# Tuning a nanobody against a DNA helicase

The target was a DNA helicase, or possibly one domain of it.

Target sequence: MNDRETKAANAFKQRSLGRILIDFLETRRSGMSDSICLNRRGVQFWVEFKALEEWPKRASTCPMARCFEPGQIPFLRERIGWGGRGFVLAKIGTDWLLLNPMFDLFELNSRDLVEVASYAEGLDNIIQFLADLENK

Starting nanobody, numbered sequentially along the chain: QVQLVESGGGLVQAGGSLRLSCAASGFTVSDYVMAWYRQAPGKQRELVAAITSSGKAFYADFVKGRFTISRGNAKNTVYLQMNSLSVEDTAVYYCATGLKGYPDSAYSYWGQGTQVTVSS

Predicted complex (target, then binder):
Amino acid sequence: MNDRETKAANAFKQRSLGRILIDFLETRRSGMSDSICLNRRGVQFWVEFKALEEWPKRASTCPMARCFEPGQIPFLRERIGWGGRGFVLAKIGTDWLLLNPMFDLFELNSRDLVEVASYAEGLDNIIQFLADLENK
Amino acid sequence: QVQLVESGGGLVQAGGSLRLSCAASGFTVSDYVMAWYRQAPGKQRELVAAITSSGKAFYADFVKGRFTISRGNAKNTVYLQMNSLSVEDTAVYYCATGLKGYPDSAYSYWGQGTQVTVSS
């Protein structure tokens, strides 16, 4: 993780204390997500953190076009395909988006990116959503 | 009142085709993201396809190339054309939308679902 991503990940950890158990991974495999998480309901999920200083000024620009290293999205999609759960948690300016990696996030402009977000109503509400995930 | 009503499910032989419809009322389908999800017994609900208000379509890796999402704006309806069906596609299929633009993060409205059963 770069410095901006590290700050976002630390904010997530701080605000989720007692509700979400988070292990940050010092991965040796290219593409593995930054963290494995567990809520108090026993639901395990992967989180890849992304951070951008600001939204792009042009409406046609795709904010996440260059955000992903090779293998990061395939890793999450594989877990989801096996019945697991995986998210991209992006901080863009002051906005937080919980994103579904099954969308081609790198091809979405700002409007479409927000439209496909699983949750985007602030970090505390995203944490509540993750804490409330249930096993079937 | 916002309402989504799925139809077009049924029993089909492997290799066959079905077309699902999601008739919407209380809003205009072209103004919002519309999505199809499915849920097989004992499995988590999973995204199948979505179409954004700009008309950009997305597909889960397992359905890419076999299914097509589209909108019939005159009928305020979203479709899922499903071709080359296999037993693994057996599930209840749901239509969904969040109905809010920026910054709505979750789909808040779901249809009742339509059963798709693929026999070998």

All structures and binding outcomes here were computed, and none has been checked by experiment.

## Small side chains in CDR3 and CDR2

The first trial made the mutation P103A in the binder's CDR3, where Pro103 had no steady contact with the target. In the model, this left the binder about as good at binding as the starting design. Ala103 made no lasting contact either, suggesting that the proline ring mattered little in this pose. The starting design remained the reference, the best design so far, on which each trial was built and against which it was judged.

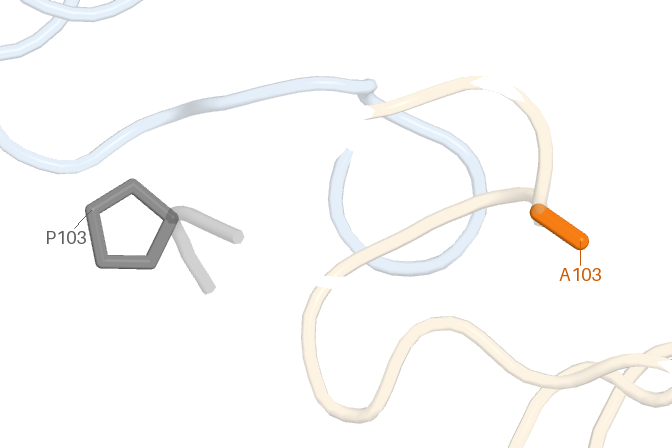
P103A, with the old binder laid onto the new pose, the old side chain gray and the new one orange; target residues, blue in close-ups, are too distant to appear here. The close-ups each come from a single predicted structure, whose polar contacts are dashed; some don't hold up in repeat predictions, and the text doesn't count them.

Next, S54G removed the hydroxyl of CDR2's Ser54, a residue that hydrogen-bonded to the target's Asp112. The variant was predicted to be a poorer binder than the reference. It could not be placed on the target with confidence, so its contacts are unknown. Losing a hydrogen bond donor beside a carboxylate is a plausible cause, as is the extra flexibility of glycine.

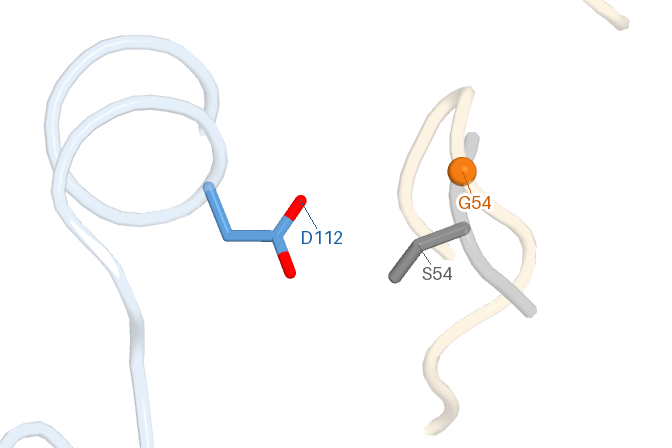
S54G beside the target's Asp112.

Back in CDR3, S105L enlarged a serine that rested against the target's Tyr119. The mutation made almost no difference to predicted binding and was not kept. Leu105 lay against both Ser118 and Tyr119 of the target, but covering more of this loop apparently brought little benefit.

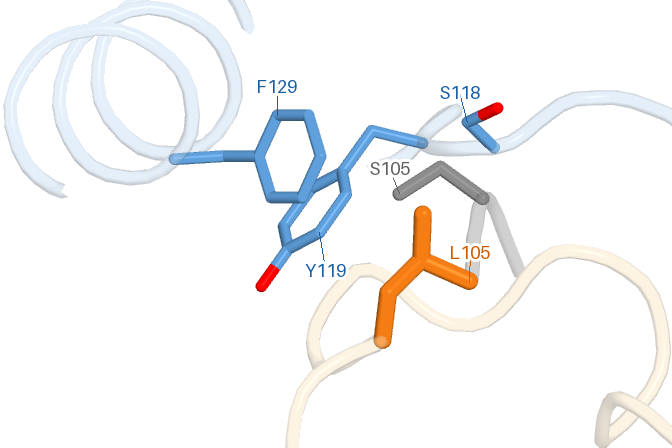
S105L near the target's Ser118, Tyr119 and Phe129, with the old binder laid onto the new pose.

## Around the target's Phe103 and Glu121

F58N replaced a CDR2 phenylalanine that packed against the target's Phe103, Asp104 and Leu108. With this mutation the modelled complex was tighter, and the variant became the reference. Asn58 still touched Phe103 and added a hydrogen bond to the backbone of the target's Asp104, which also gained a salt bridge with the binder's Lys64. The smaller, polar side chain may have suited the charged edge of this patch better than a bulky ring did.

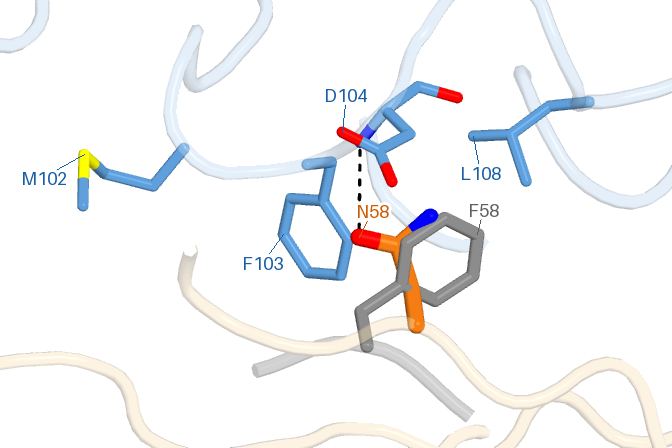
F58N among the target's Met102, Phe103, Asp104 and Leu108.

The following trial combined N58L, Y59E and S105G. The binder's Asn58 held the contacts just described, while neither Tyr59 nor, by now, Ser105 touched the target steadily. The predicted effect on binding was a large improvement, and all three mutations were carried forward in a new reference.

Leu58 settled against the target's Phe103, Leu108 and Val116, a nonpolar cluster well suited to a branched hydrocarbon. Glu59 only grazed the target's Met102 and Phe103, as Gly105 did its Ser118 and Tyr119. The pose also shifted, bringing the binder's Phe62 onto the target's Met102, and the binder's Tyr102 onto the target's Ala120 and Glu121. A better fit at position 58 and a more flexible CDR3 could both have helped, but the credit cannot be assigned to one mutation.

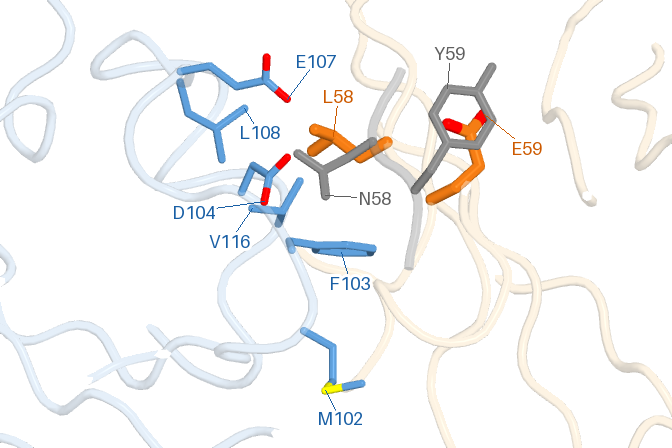
N58L and Y59E with the target's Met102, Phe103, Asp104, Glu107, Leu108 and Val116.

E59R, G101D and Y102G were then tried together. The binder's Glu59 had only glancing contacts, Gly101 shared a backbone hydrogen bond with the target's Glu115, and Tyr102 lay on the target's Ala120 and Glu121, hydrogen-bonding to the latter. In the model, the trio appeared to leave the binder far worse at binding.

Arg59 just brushed the target's Met102, Asp101 and Gly102 had no steady contacts, and the binder's Lys100 lost its salt bridge with Glu121. Removing the aromatic ring while adding an acid near an acidic surface probably loosened CDR3's hold, although the effects were not separated.

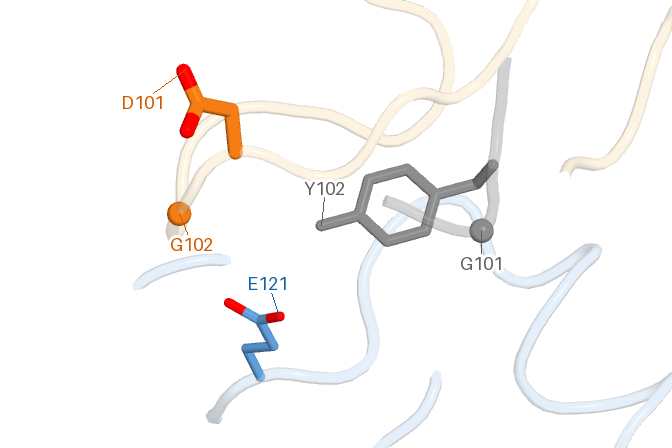
Y102G and G101D near the target's Glu121, with the old binder laid onto the new pose.

## CDR2 and the target's acidic helix

S54D changed the binder serine that hydrogen-bonded to the target's Asp112. Relative to the reference, it was predicted to be a far poorer binder. Asp54 put a negative charge close to Asp112, and the salt bridge from the binder's Lys100 to the target's Glu121 disappeared. Repulsion likely added to the cost of the missing hydrogen bond. Together with the earlier glycine, this suggests that the serine hydroxyl was doing useful work.

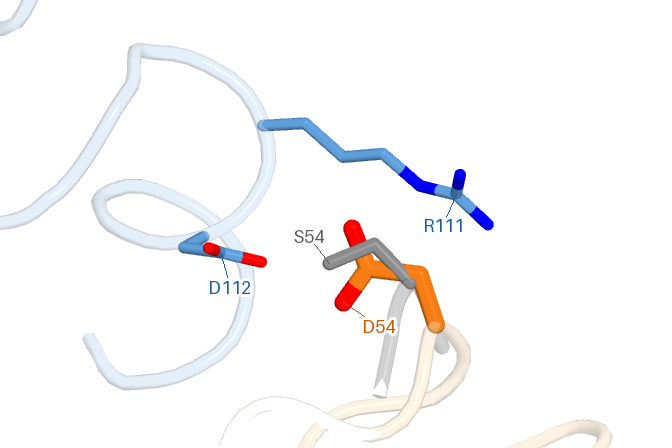
S54D next to the target's Arg111 and Asp112.

One position along the binder, S53V replaced a serine that hydrogen-bonded to the target's Arg111 and Glu115 and also held Glu115 through its backbone. The mutation made predicted binding much weaker. Valine kept the backbone bond and leaned on Glu115, but its side chain cannot form hydrogen bonds. The pose moved, and the binder's Tyr102 came off the target's Ala120 and Glu121, so Ser53 may help align the wider interface.

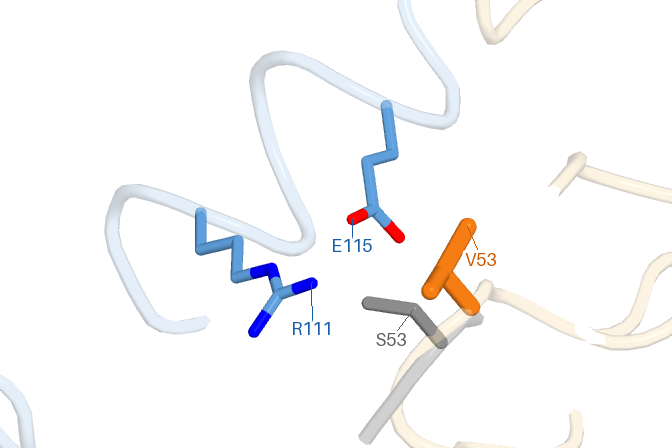
S53V with the target's Arg111 and Glu115.

The next trial joined L58D, G101L and G105Y. In the reference, Leu58 sat on the target's nonpolar cluster, Gly101 bonded to the backbone of its Glu115, and Gly105 skimmed its Ser118 and Tyr119. The computed effect was a large reduction in binding. No reliable pose emerged, leaving no new contacts to inspect. Burying an aspartate against nonpolar residues would be costly, though replacing the CDR3 glycines with bulky residues could also have contributed.

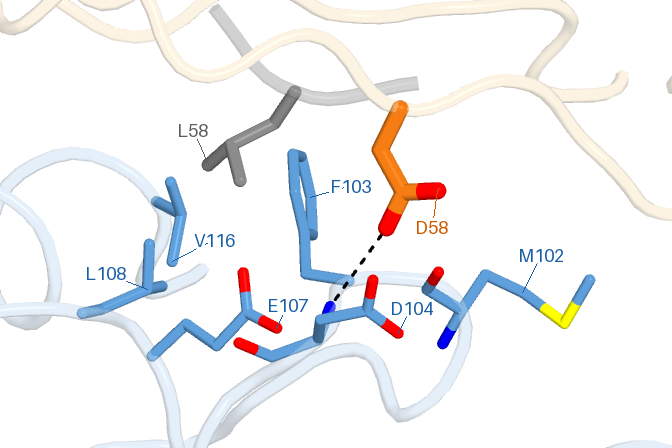
L58D with the target's Met102, Phe103, Asp104, Glu107, Leu108 and Val116.

## The CDR3 rim

Y107F removed the hydroxyl from the binder's Tyr107, which had no steady contact with the target. In the model, this appeared to leave the binder worse at binding. Phe107 likewise made no lasting contact, while the binder's Asp104 came to rest on the target's Ser118. The contacts do not explain this result.

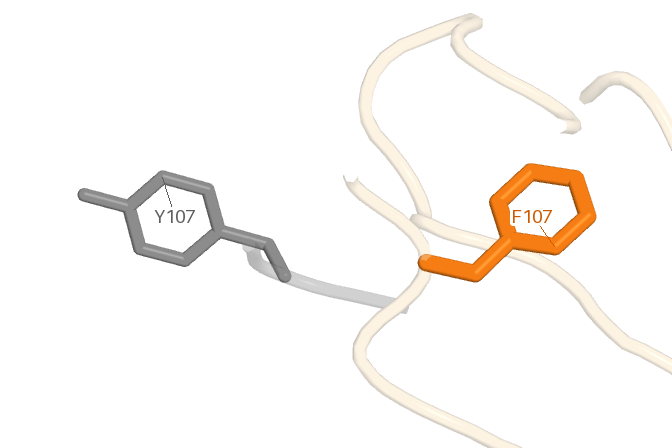
Y107F, with the old binder laid onto the new pose and no target residue near enough to draw.

V33A, E59Y and D104K changed one residue in each CDR. The binder's Val33 packed against the target's Glu115, while its Glu59 and Asp104 made only light contacts, the latter with the target's Ser118, Tyr119 and Phe129. The combination gave a poorer predicted binder than the reference.

Ala33 hardly reached Glu115, Tyr59 stayed at the margin of the target's Met102 and Phe103, and Lys104 lay against the target's Glu121 without forming a salt bridge. Thinner packing at position 33 is one possible cause, but that mutation was not tested alone.

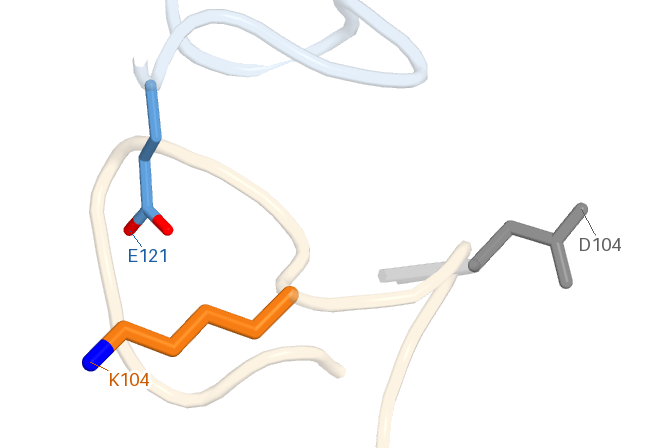
D104K beside the target's Glu121, with the old binder laid onto the new pose.

G105K put a long, charged side chain where the binder's glycine had skimmed the target's Ser118 and Tyr119. Predicted binding was about the same, and the reference kept its glycine. Lys105 rested on Tyr119, while the binder's Lys100 lost its salt bridge with the target's Glu121. Either these changes offset each other or neither mattered much. As with leucine earlier, position 105 seemed to accept a larger residue without rewarding it.

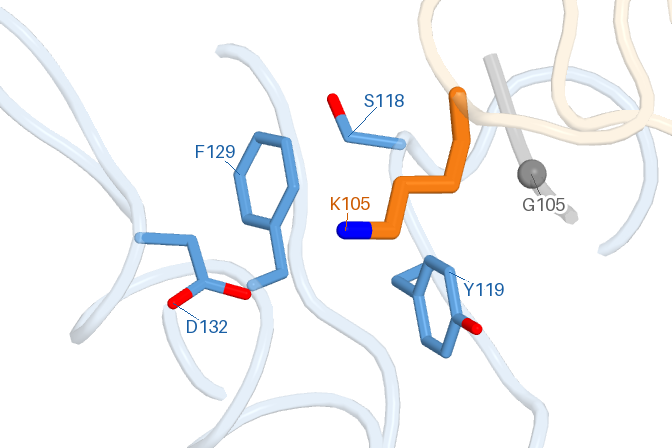
G105K near the target's Ser118, Tyr119, Phe129 and Asp132.

## Where the loops meet the target's Glu115

Y32K, T52I and Y107G came next. Of the original binder residues, only Thr52 engaged the target steadily, packing against Asp112 and hydrogen-bonding to it. With these mutations, the modelled complex was far weaker.

Ile52 touched the target's Asp112 and Glu115 without a hydrogen bond, Lys32 grazed Glu115, and Gly107 made no steady contact. The binder's Ser54 also lost its bond to Asp112, its Lys56 traded a salt bridge with the target's Glu107 for a bond to that residue's backbone, and its Tyr102 left the target's Ala120. Depriving Asp112 of polar partners is a likely cause, although position 107 had already proved sensitive on its own.

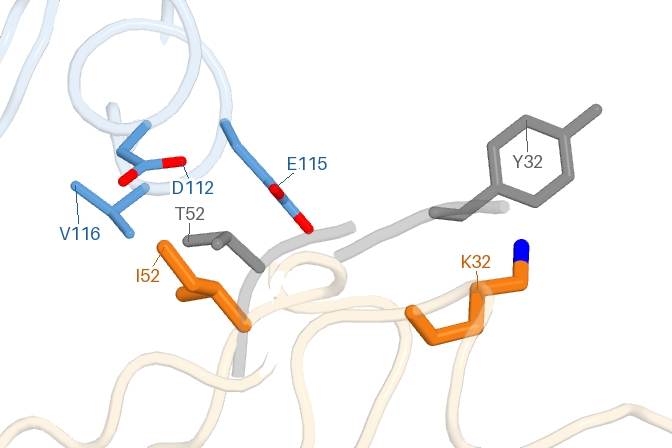
T52I and Y32K with the target's Asp112, Glu115 and Val116.

Another trial combined V33K, S53N and L58T. In the binder, Val33 had rested on the target's Glu115, Ser53 had bonded to its Arg111 and Glu115, and Leu58 had covered its nonpolar cluster. Judged against the reference, predicted binding fell sharply. The variant's position on the target was too uncertain to assign contacts. Disturbing the polar and nonpolar parts of the interface together may have left too little to anchor it.

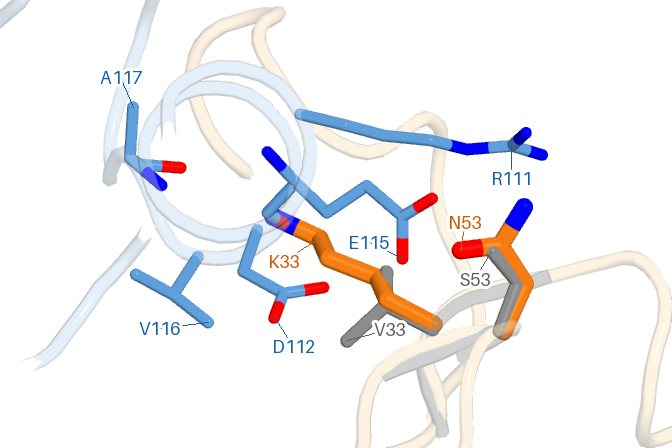
V33K and S53N, laid onto the earlier design's pose, near the target's Arg111, Asp112, Glu115, Val116 and Ala117.

S53E altered only the binder serine that linked the target's Arg111 and Glu115. In the model, it left the binder far worse at binding. Glu53 formed a salt bridge with Arg111 and kept the backbone bond, but it pressed a negative charge against Glu115. The binder's Lys56 lost its salt bridge with the target's Glu107, and its Tyr102 lost its packing on Ala120 and Glu121. A small hydroxyl can both donate and accept hydrogen bonds, which probably let serine serve these oppositely charged neighbors as neither glutamate nor valine could.

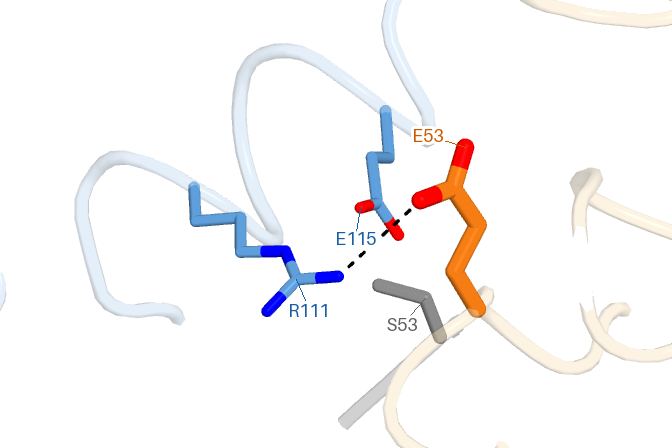
S53E with the target's Arg111 and Glu115.

V33K was then tried alone, replacing the CDR1 valine that lay against the target's Glu115. It was predicted to be a poorer binder than the reference. Lys33 kept that packing and hydrogen-bonded to the backbone of Glu115, yet formed no salt bridge. Meanwhile, the binder's Lys100 lost its pairing with the target's Glu121, and its Tyr102 no longer packed on Ala120 and Glu121. The longer side chain may have unsettled CDR3.

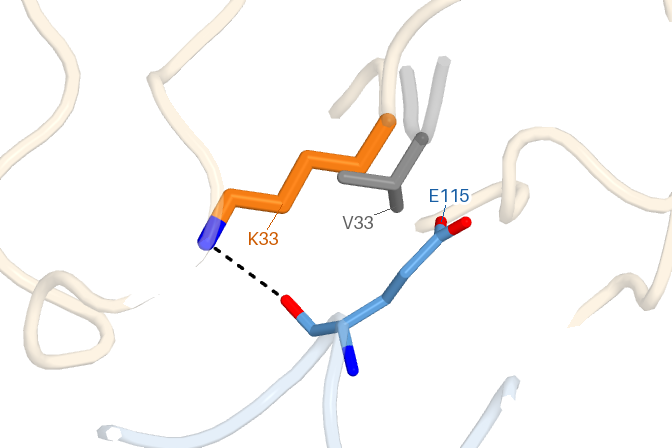
V33K beside the target's Glu115.

P103L replaced the CDR3 proline, which in this reference lightly touched the target's Glu115 and Ala117. The mutation made predicted binding stronger and was kept. Leu103 formed a backbone-to-backbone hydrogen bond with Glu115. Unlike proline, leucine has an amide hydrogen and a freer backbone, either of which may have allowed that bond. Alanine offers both too, but it was tried before the pose shifted, when this position had no steady contact. The benefit may therefore depend on the pose or on leucine's larger side chain.

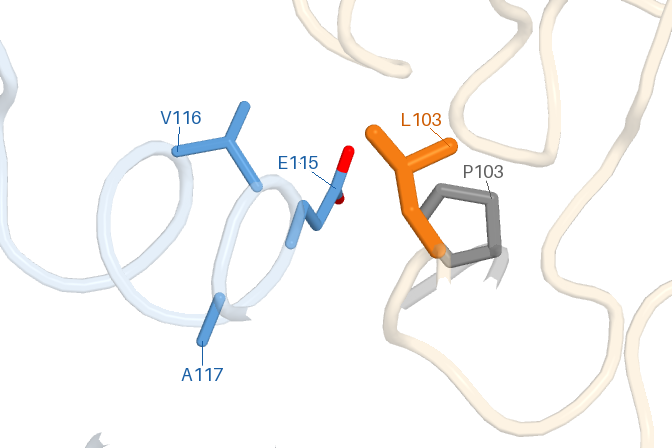
P103L with the target's Glu115, Val116 and Ala117.

## The whole interface

The best design of the series carried F58L, Y59E, P103L and S105G relative to the start. It was predicted to bind far better than the starting nanobody, with a confidently modelled interface.

Final sequence: QVQLVESGGGLVQAGGSLRLSCAASGFTVSDYVMAWYRQAPGKQRELVAAITSSGKALEADFVKGRFTISRGNAKNTVYLQMNSLSVEDTAVYYCATGLKGYLDGAYSYWGQGTQVTVSS

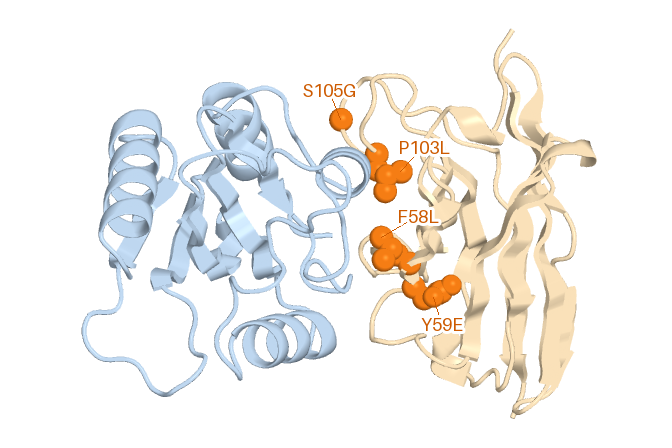
The final complex, with the target pale blue, the binder pale orange and the side chains that differ from the start as orange spheres.

Against the target's Arg111, Asp112 and Glu115, the predictions favor small hydroxyl side chains: the binder's Thr52, Ser53 and Ser54. Against the target's Phe103 and Leu108, the best designs had leucine at position 58, with the binder's Leu47 and Ala50 also covering Phe103 and its Phe62 on the target's Met102. Salt bridges bordered this patch, from the binder's Lys56, Asp61 and Lys64 to the target's Glu107, Arg77 and Asp104 respectively, though those binder positions were never varied.

In the binder's other loops, the predictions favor a compact valine at 33, a tyrosine at 102 lying across the target's Ala120 and Glu121, and a leucine at 103 whose backbone can pair with Glu115. Position 105 appears fairly tolerant, while Tyr107 seems best left alone. The main things to avoid are acids facing the target's Asp112 or Glu115, nonpolar replacements for the CDR2 hydroxyls, and mutations that gain a local contact while pulling Tyr102 off the target.